# A minibinder against a Mor transcription activator domain

The surface covered by this binder is a patchwork of helix, strand and loop, with prolines, aromatic rings and charged side chains scattered across it. It belongs to a Mor transcription activator domain-containing protein from Roseobacteraceae.

Target sequence: MSHLPDNPTPDRPPAPEARPAIRYPRHPAHLDPYIEVLGPELAVSFLVMFGGAPLYFPDDPMGRSSAEHLIGAVRLRELGQRMPSNRVAIPMPKNWLIRALHAEGLSMPQICRTLKTSHSNVKRTLREARQGRYDD

Starting binder, 90 residues: SFSEFIKEMKELFRKHYDFIDDYPPFLSFLYGVLGIYDKYDLDEDDLDESDLSEEDAKKLIEYLNELEDAPSHEESKELIKKIYEIILKV

Predicted starting complex, target first:
Amino acid sequence: MSHLPDNPTPDRPPAPEARPAIRYPRHPAHLDPYIEVLGPELAVSFLVMFGGAPLYFPDDPMGRSSAEHLIGAVRLRELGQRMPSNRVAIPMPKNWLIRALHAEGLSMPQICRTLKTSHSNVKRTLREARQGRYDD
Amino acid sequence: SFSEFIKEMKELFRKHYDFIDDYPPFLSFLYGVLGIYDKYDLDEDDLDESDLSEEDAKKLIEYLNELEDAPSHEESKELIKKIYEIILKV
């Protein structure tokens, strides 16, 4: 699989991206390791893919896991150093993920499918966010 | 069911509560609490079948929801303590 064109990265340093930055909602403190190591965009992808399941964090990743494929060996090692053990149940923070995916421009049906949650849960969470519950 | 939820939650607290002030063990404890909450997906009917008063059942869910979104580890610790006080009633 090739998820990247081979050339765009070597043109550094470019001018800042023309694409507008997504303003991610305020994350809960228990997500600090994920946000600080991965950044919010990659953290959303990571939590969507691995949330709710145990994951091993090897001391020396050898290209053998889906996690390494998604975030790379360096970030996988850095994230593992922030974890309380080498085997961690990855959180599934539905409320934050709903708000984050909404900020990324996903539709209500896309959010429901991505997080395997109900339309009413998504609707309620976004309403509460507009009402200031999450201080976004 | 609510009774299974409470059983798992009490066991988790029994194992981990002494480490509430130690950060890496507390993070594991916090992940455990949130994981059990997500696993059981409790609703109002589940709470009506509990040994908790209606008021305590509502507070328990309120604290768990606040814990999921708590902006600091100090707030997370305070919420864990409040959850524990309710769980001890049953």
């Amino acid at each position: 699989m090739s998820h990247l064109p081979d050339n765009p990265t070597p043109d550094r340093p470019p001018a800042p991206e023309a694409r507008p930055a997504i303003r991610y909602p305020r994350h809960p403190a228990h997500l600090d390791p994920y946000i600080e190591v991965l950044g919010p965009e990659l953290a959303v992808s990571f939590l969507v893919m691995f949330g709710g399941a145990p994951l091993y964090f090897p001391d020396d990743p050898m290209g053998r896991s889906s996690a390494e494929h998604l975030i790379g060996a360096v970030r996988l090692r850095e994230l593992g150093q922030r974890m309380p053990s080498n085997r961690v149940a990855i959180p599934m923070p539905k409320n934050w993920l709903i708000r984050a995916l909404h900020a990324e421009g996903l539709s209500m049906p896309q959010i429901c499918r991505t997080l395997k949650t109900s339309h009413s849960n998504v609707k309620r969470t976004l309403r509460e966010a507009r009402q200031g519950r999450y201080d976004d | 069911s609510f009774s299974e939820f409470i059983k798992e939650m009490k066991e988790l607290f029994r194992k981990h509560y002494d480490f509430i002030d130690d950060y890496p063990p507390f993070l594991s404890f916090l992940y455990g609490v949130l994981g059990i909450y997500d696993k059981y997906d409790l609703d109002e009917d589940d709470l009506d079948e509990s040994d908790l008063s209606e008021e305590d059942a509502k507070k328990l869910i309120e604290y768990l929801n606040e814990l999921e979104d708590a902006p600091s580890h100090e707030e997370s610790k305070e919420l864990i303590k409040k959850i524990y006080e309710i769980i001890l009633k049953v």

The structures and binding outcomes that follow were all computed, and none was measured. The starting binder could not be placed on the target with confidence. Each variant carried replacements in the binder and was compared with the incumbent, the best design up to that point.

## Helix 4 and the loop beyond it

We began with E68G+D69E, which ranked higher than the start and became the incumbent. A definite pose emerged, with the backbone of G68 hydrogen-bonded to target H30. E69 formed a salt bridge with target R99 and lay against target Y134. Glutamate's longer reach may have helped, though the glycine arrived with it and could share the credit.

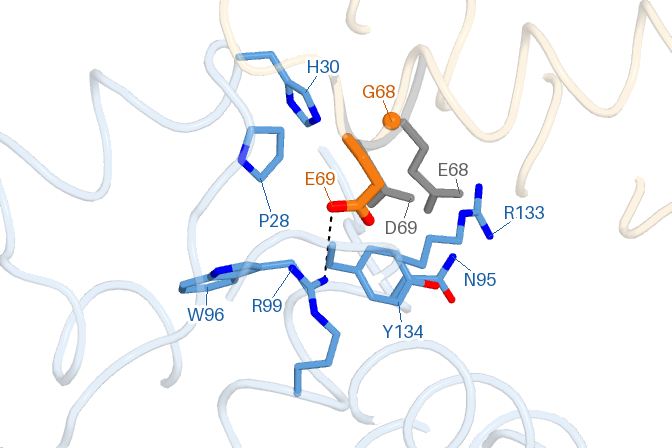
E68G+D69E near target H30, R99 and Y134, with old side chains in gray, new ones in orange and target residues in blue. Dashes in these pictures mark polar contacts in a single prediction; only those that persist from model to model count as bonds in the text.

A70E+P71D ranked far lower. In the incumbent, A70 shared a main-chain hydrogen bond with target A29, while P71 brushed target R26 and A29. With two acids in this loop, the pose became uncertain. Added charge or the loss of proline's stiffness could have been responsible.

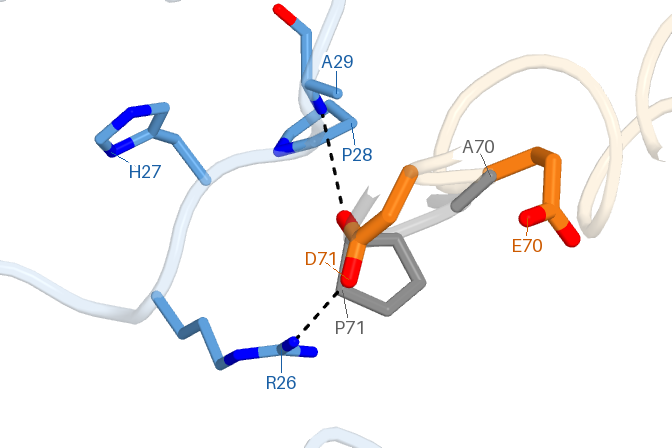
A70E+P71D beside target R26, H27, P28 and A29.

E69Q+S72M also fell far below the incumbent, with no dependable placement. Glutamine kept the length of E69 but lacked the charge for its salt bridge to target R99. Methionine added bulk where S72 had only grazed target A29. Either could have mattered.

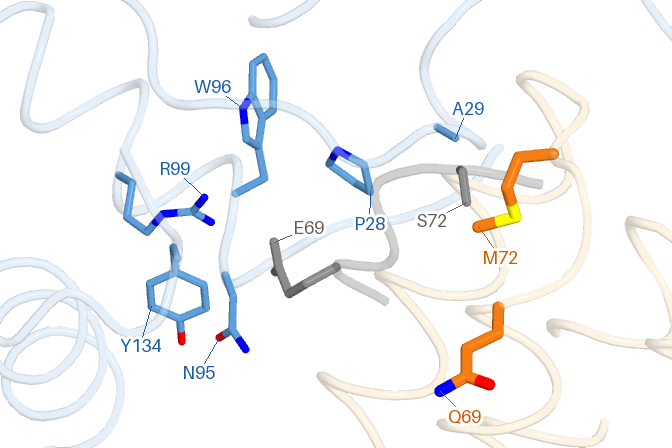
E69Q+S72M, laid onto the earlier design's pose, near target A29, R99 and Y134.

## Helix 2 and the loop between helices 4 and 5

With D38E+S72D, the ranking dropped and the pose was again unreliable. D38, on helix 2, had only skimmed target M92, as S72 had skimmed target A29. Such faint contacts did little to explain the result.

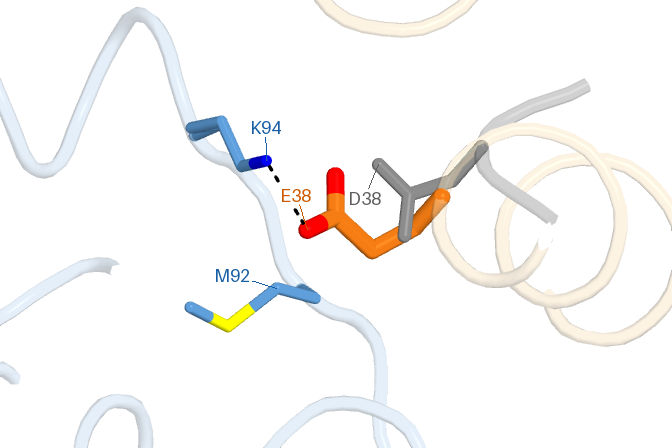
D38E beside target M92 and K94.

P24D+E69N ranked higher and took over as incumbent. D24 rested against target P84, as the proline had. N69 traded the salt bridge to target R99 for a hydrogen bond, stayed against target Y134 and added contact with target N95. The bond from G68 to target H30 disappeared. Position 69 evidently needed no charge, and a short amide may simply have fitted well, although its effect could not be separated from that of D24.

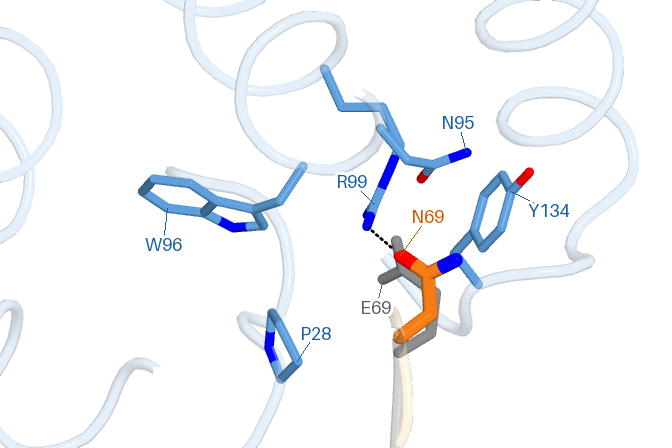
E69N among target N95, R99 and Y134.

S28G+A70G came out far lower, and no convincing pose remained. S28 had lain against target P84, and A70 had held the main-chain bond to target A29. Glycine can still make that bond, but its flexibility may have loosened the loop, helix 2 or both.

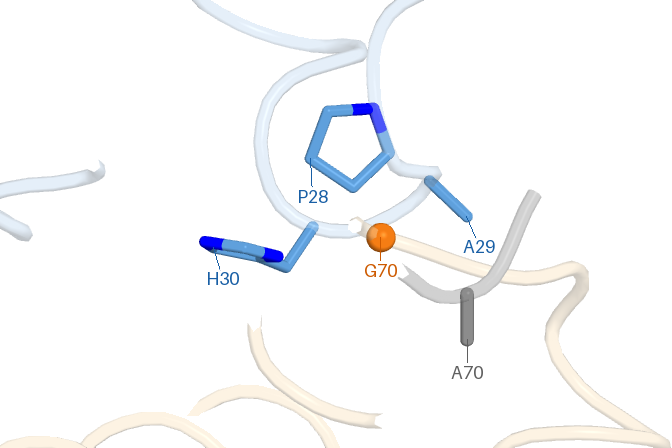
A70G, laid onto the earlier design's pose, beside target P28, A29 and H30.

Next came G68V+P71Y, which ranked higher and was carried forward. V68 kept glycine's glancing contacts with target P28 and H30 and just reached target N95. Where P71 had only brushed the surface, Y71 settled against target R26, H27 and P28 and hydrogen-bonded to the backbone of target Y134. A broad ring with a polar tip plausibly suited this loop-lined patch, though the valine may also have contributed.

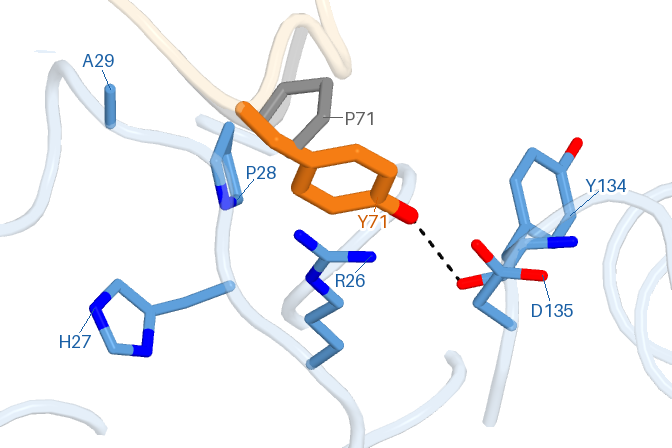
P71Y beside target R26, H27, P28 and Y134.

D38E+Y71W ranked lower. By this stage D38 had a salt bridge with target K94, and the longer E38 gave it up to lie against target M92. W71 still covered target R26, H27 and P28 and touched target Y134, but lost the hydrogen bond to its backbone. Each replacement thus exchanged a polar link for packing, which probably cost something.

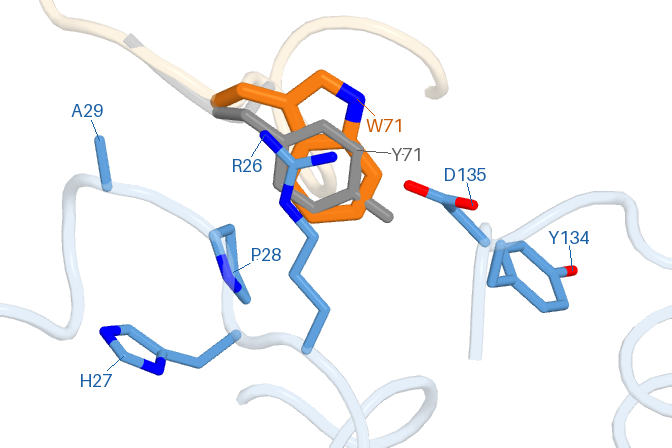
Y71W beside target R26, H27, P28 and Y134.

L34R+D38E ranked far lower, leaving the binder's position unresolved. L34 had rested against target H30. Arginine put a charge in place of that hydrophobic contact, while glutamate again lengthened the acid that had paired with target K94.

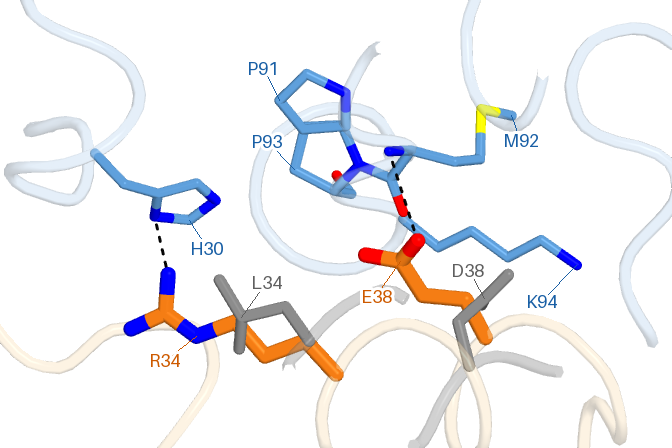
L34R+D38E near target H30, M92 and K94.

At the same positions, L34N+D38I likewise ranked far lower and lacked a trustworthy pose. Asparagine offered target H30 less hydrophobic surface, and isoleucine could form no salt bridge with target K94. These two variants suggested a preference for leucine and aspartate here, without showing which mattered more.

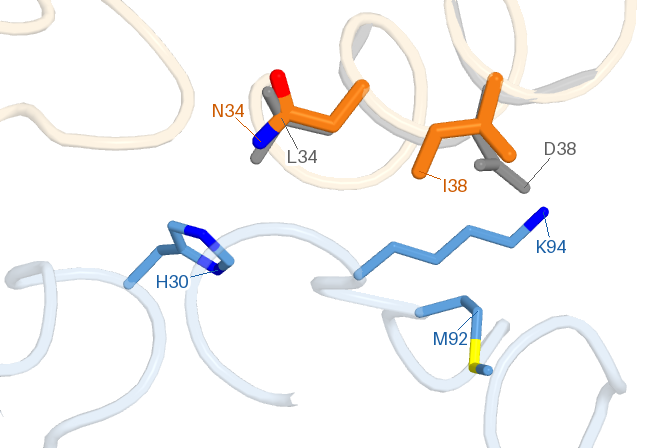
L34N+D38I, laid onto the earlier design's pose, near target H30, M92 and K94.

## Around target A29, H30 and P84

V68K+H73I landed far below the incumbent. K68 still grazed target P28 and H30 but no longer reached target N95. On helix 5, H73 had sat against target A29, which I73 hardly met. Farther off, binder D24 and L27 both lost contact with target P84, suggesting that the whole binder had shifted.

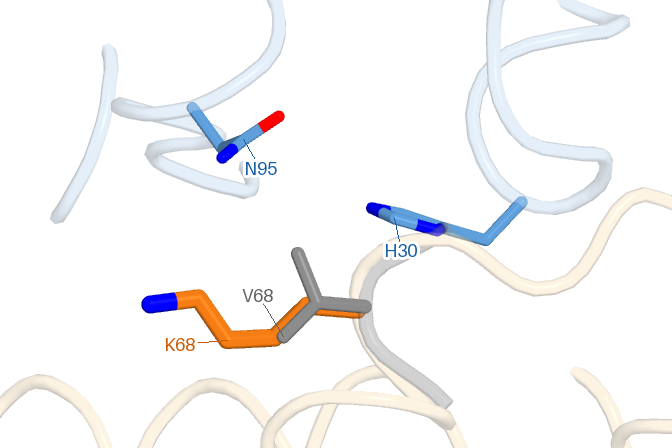
V68K near target H30 and N95.

For Y31R+N69V, the ranking was far lower and the pose doubtful. Y31 had nestled against target Y34, V88 and P91 while hydrogen-bonding to the backbone of target H30. N69 had hydrogen-bonded to target N95 and R99. Arginine was probably a poor match for the largely hydrophobic patch, and valine's side chain could make no hydrogen bonds, so both sites may have suffered.

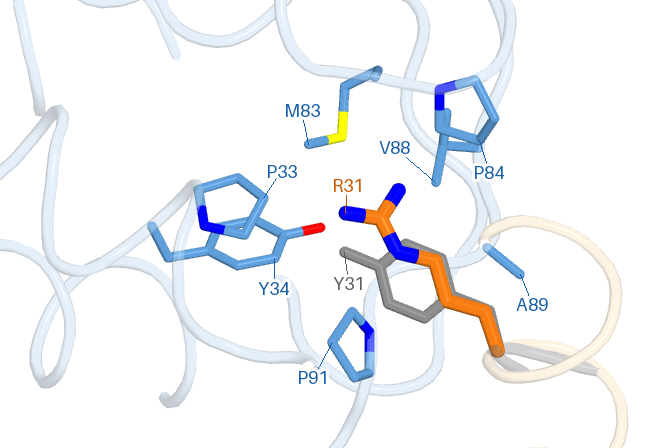
Y31R, laid onto the earlier design's pose, among target Y34, V88 and P91.

L27K+S72N ranked far lower too, without a settled pose. L27 had lain against target P84, and a lysine there brought positive charge near target R82, a possible source of repulsion. S72 had only brushed target A29, yet this was another replacement of it in a lower-ranked variant.

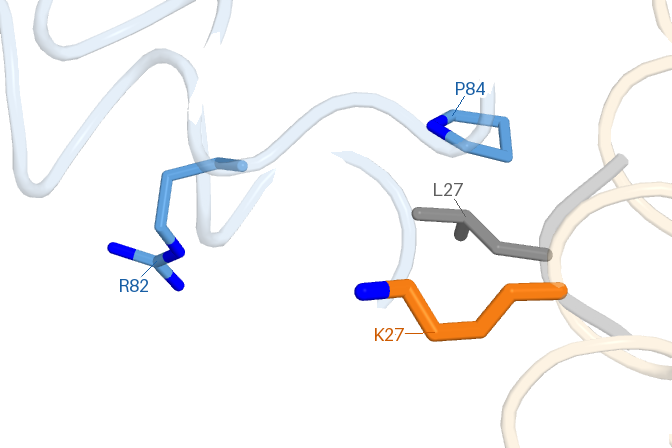
L27K beside target R82 and P84.

G35N+H73F ranked higher and became the new incumbent. G35 had made no steady contact, whereas N35 lightly met target A89, I90, P91 and M92. F73 kept histidine's contact with target A29 and extended it to target H30, perhaps because a larger nonpolar ring covered that spot better.

Other contacts moved as well. Binder Y31 gained a hydrogen bond to target Y34. Binder Y71 left target P28, came against target D135 and switched its hydrogen bond from the backbone of Y134 to that of D135. With so much adjusting, neither replacement could claim the gain alone.

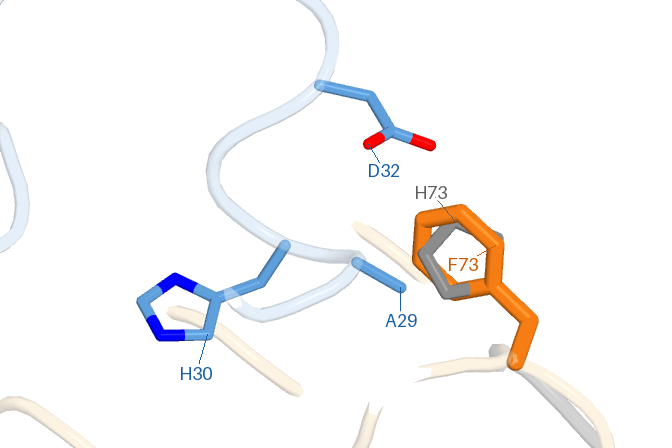
H73F beside target A29, H30 and D32.

## Helix 5 and its partners across the interface

D38Q+F73Y ranked far lower. Neutral Q38 lay against target M92 and lost the salt bridge to target K94. Y73 gained a hydrogen bond to the backbone of target A29 but gave up target H30. Although binder Y71 regained target P28, the hydrogen bonds from binder Y31 to target Y34 and from binder N69 to target N95 vanished. The additions apparently did not make up for the losses.

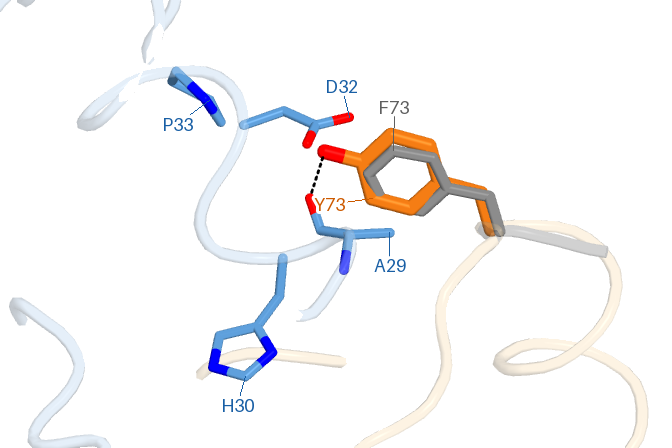
F73Y near target A29, H30, D32 and P33.

With L27F+F73V, the design fell far down the ranking and could no longer be placed reliably. Phenylalanine may have been too bulky for leucine's place against target P84, and valine too short to span target A29 and H30.

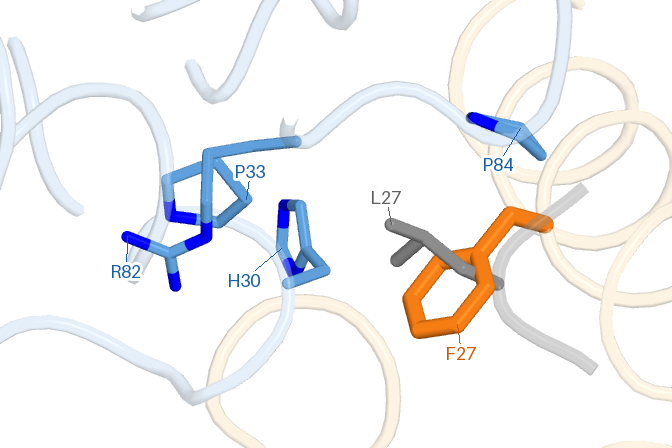
L27F near target H30, P33, R82 and P84.

Y31T+F73Y ranked lower. The small T31 retained only target P91, losing tyrosine's contacts with target H30, Y34 and V88, hydrogen bonds included. Y73 merely skimmed target A29. Binder Y23 found a hydrogen bond to target D32 and binder L27 reached target P33, while binder D24 left target P84. The binder seemed to have resettled with thinner coverage where the two rings had been.

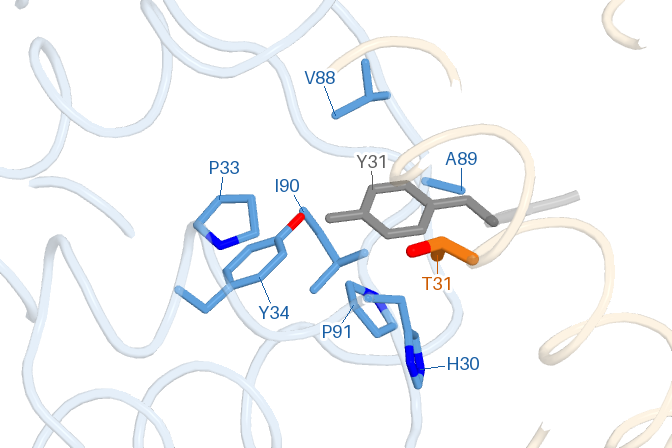
Y31T among target H30, Y34, V88 and P91.

A70L+F73W ranked far lower. L70 preserved the main-chain bond to target A29, and W73 still lay against target A29 and H30, so the local contacts did not explain the drop. Elsewhere, binder L30 lost target H30, binder N69 lost its hydrogen bond to target N95, and binder Y71 returned to target P28. The extra bulk may have nudged the binder out of register.

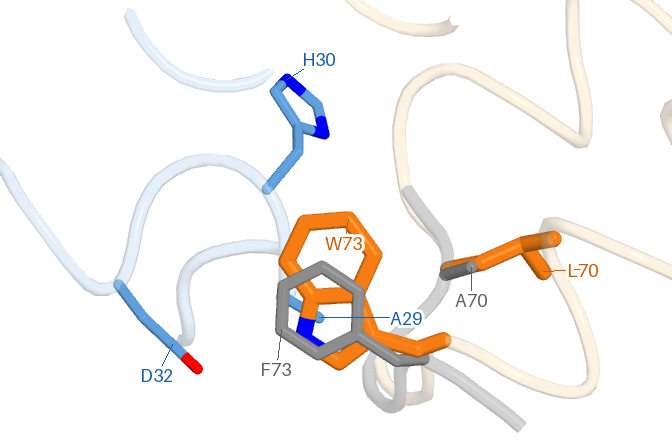
A70L+F73W beside target A29, H30 and D32.

## The interface as a whole

The best design was the incumbent established by G35N+H73F. Relative to the start it carried P24D+G35N+E68V+D69N+P71Y+H73F, ranked far higher and had a confidently predicted interface.

Final binder: SFSEFIKEMKELFRKHYDFIDDYDPFLSFLYGVLNIYDKYDLDEDDLDESDLSEEDAKKLIEYLNELVNAYSFEESKELIKKIYEIILKV

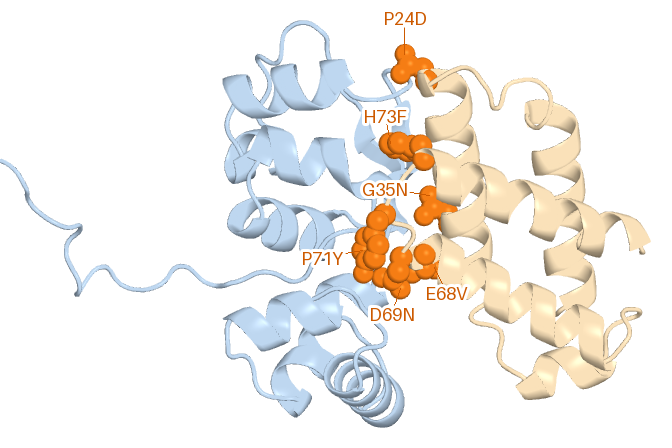
The final complex, with the target in pale blue, the binder in pale orange and the side chains that differ from the start as orange spheres.

Because replacements always came in pairs, the preferences at single positions remained inferences. On helix 2, the predictions favored tyrosine at 31, whose ring met target H30, Y34, V88 and P91 and whose hydroxyl could supply hydrogen bonds. They favored leucine at 27 against target P84, flanked by binder D24 and S28, and leucines at 30 and 34 against target H30. At 38 they favored a short acid paired with target K94.

From helix 4 to helix 5, they favored valine at 68 against target N95 and a short amide at 69, hydrogen-bonded to target N95 and R99. Alanine suited position 70, with its main chain bonded to target A29. Tyrosine at 71 covered target R26 and H27 and bonded to the backbone of target D135, while phenylalanine at 73 spanned target A29 and H30.

The changes to avoid, on these predictions, were positive charge at 27, 31, 34 or 68, glycine at 28 or 70, tryptophan at 71 or 73, and tyrosine or a branched aliphatic side chain at 73. Every variant that replaced binder A70, S72 or D38 also ranked lower, so the predictions favored leaving those three alone.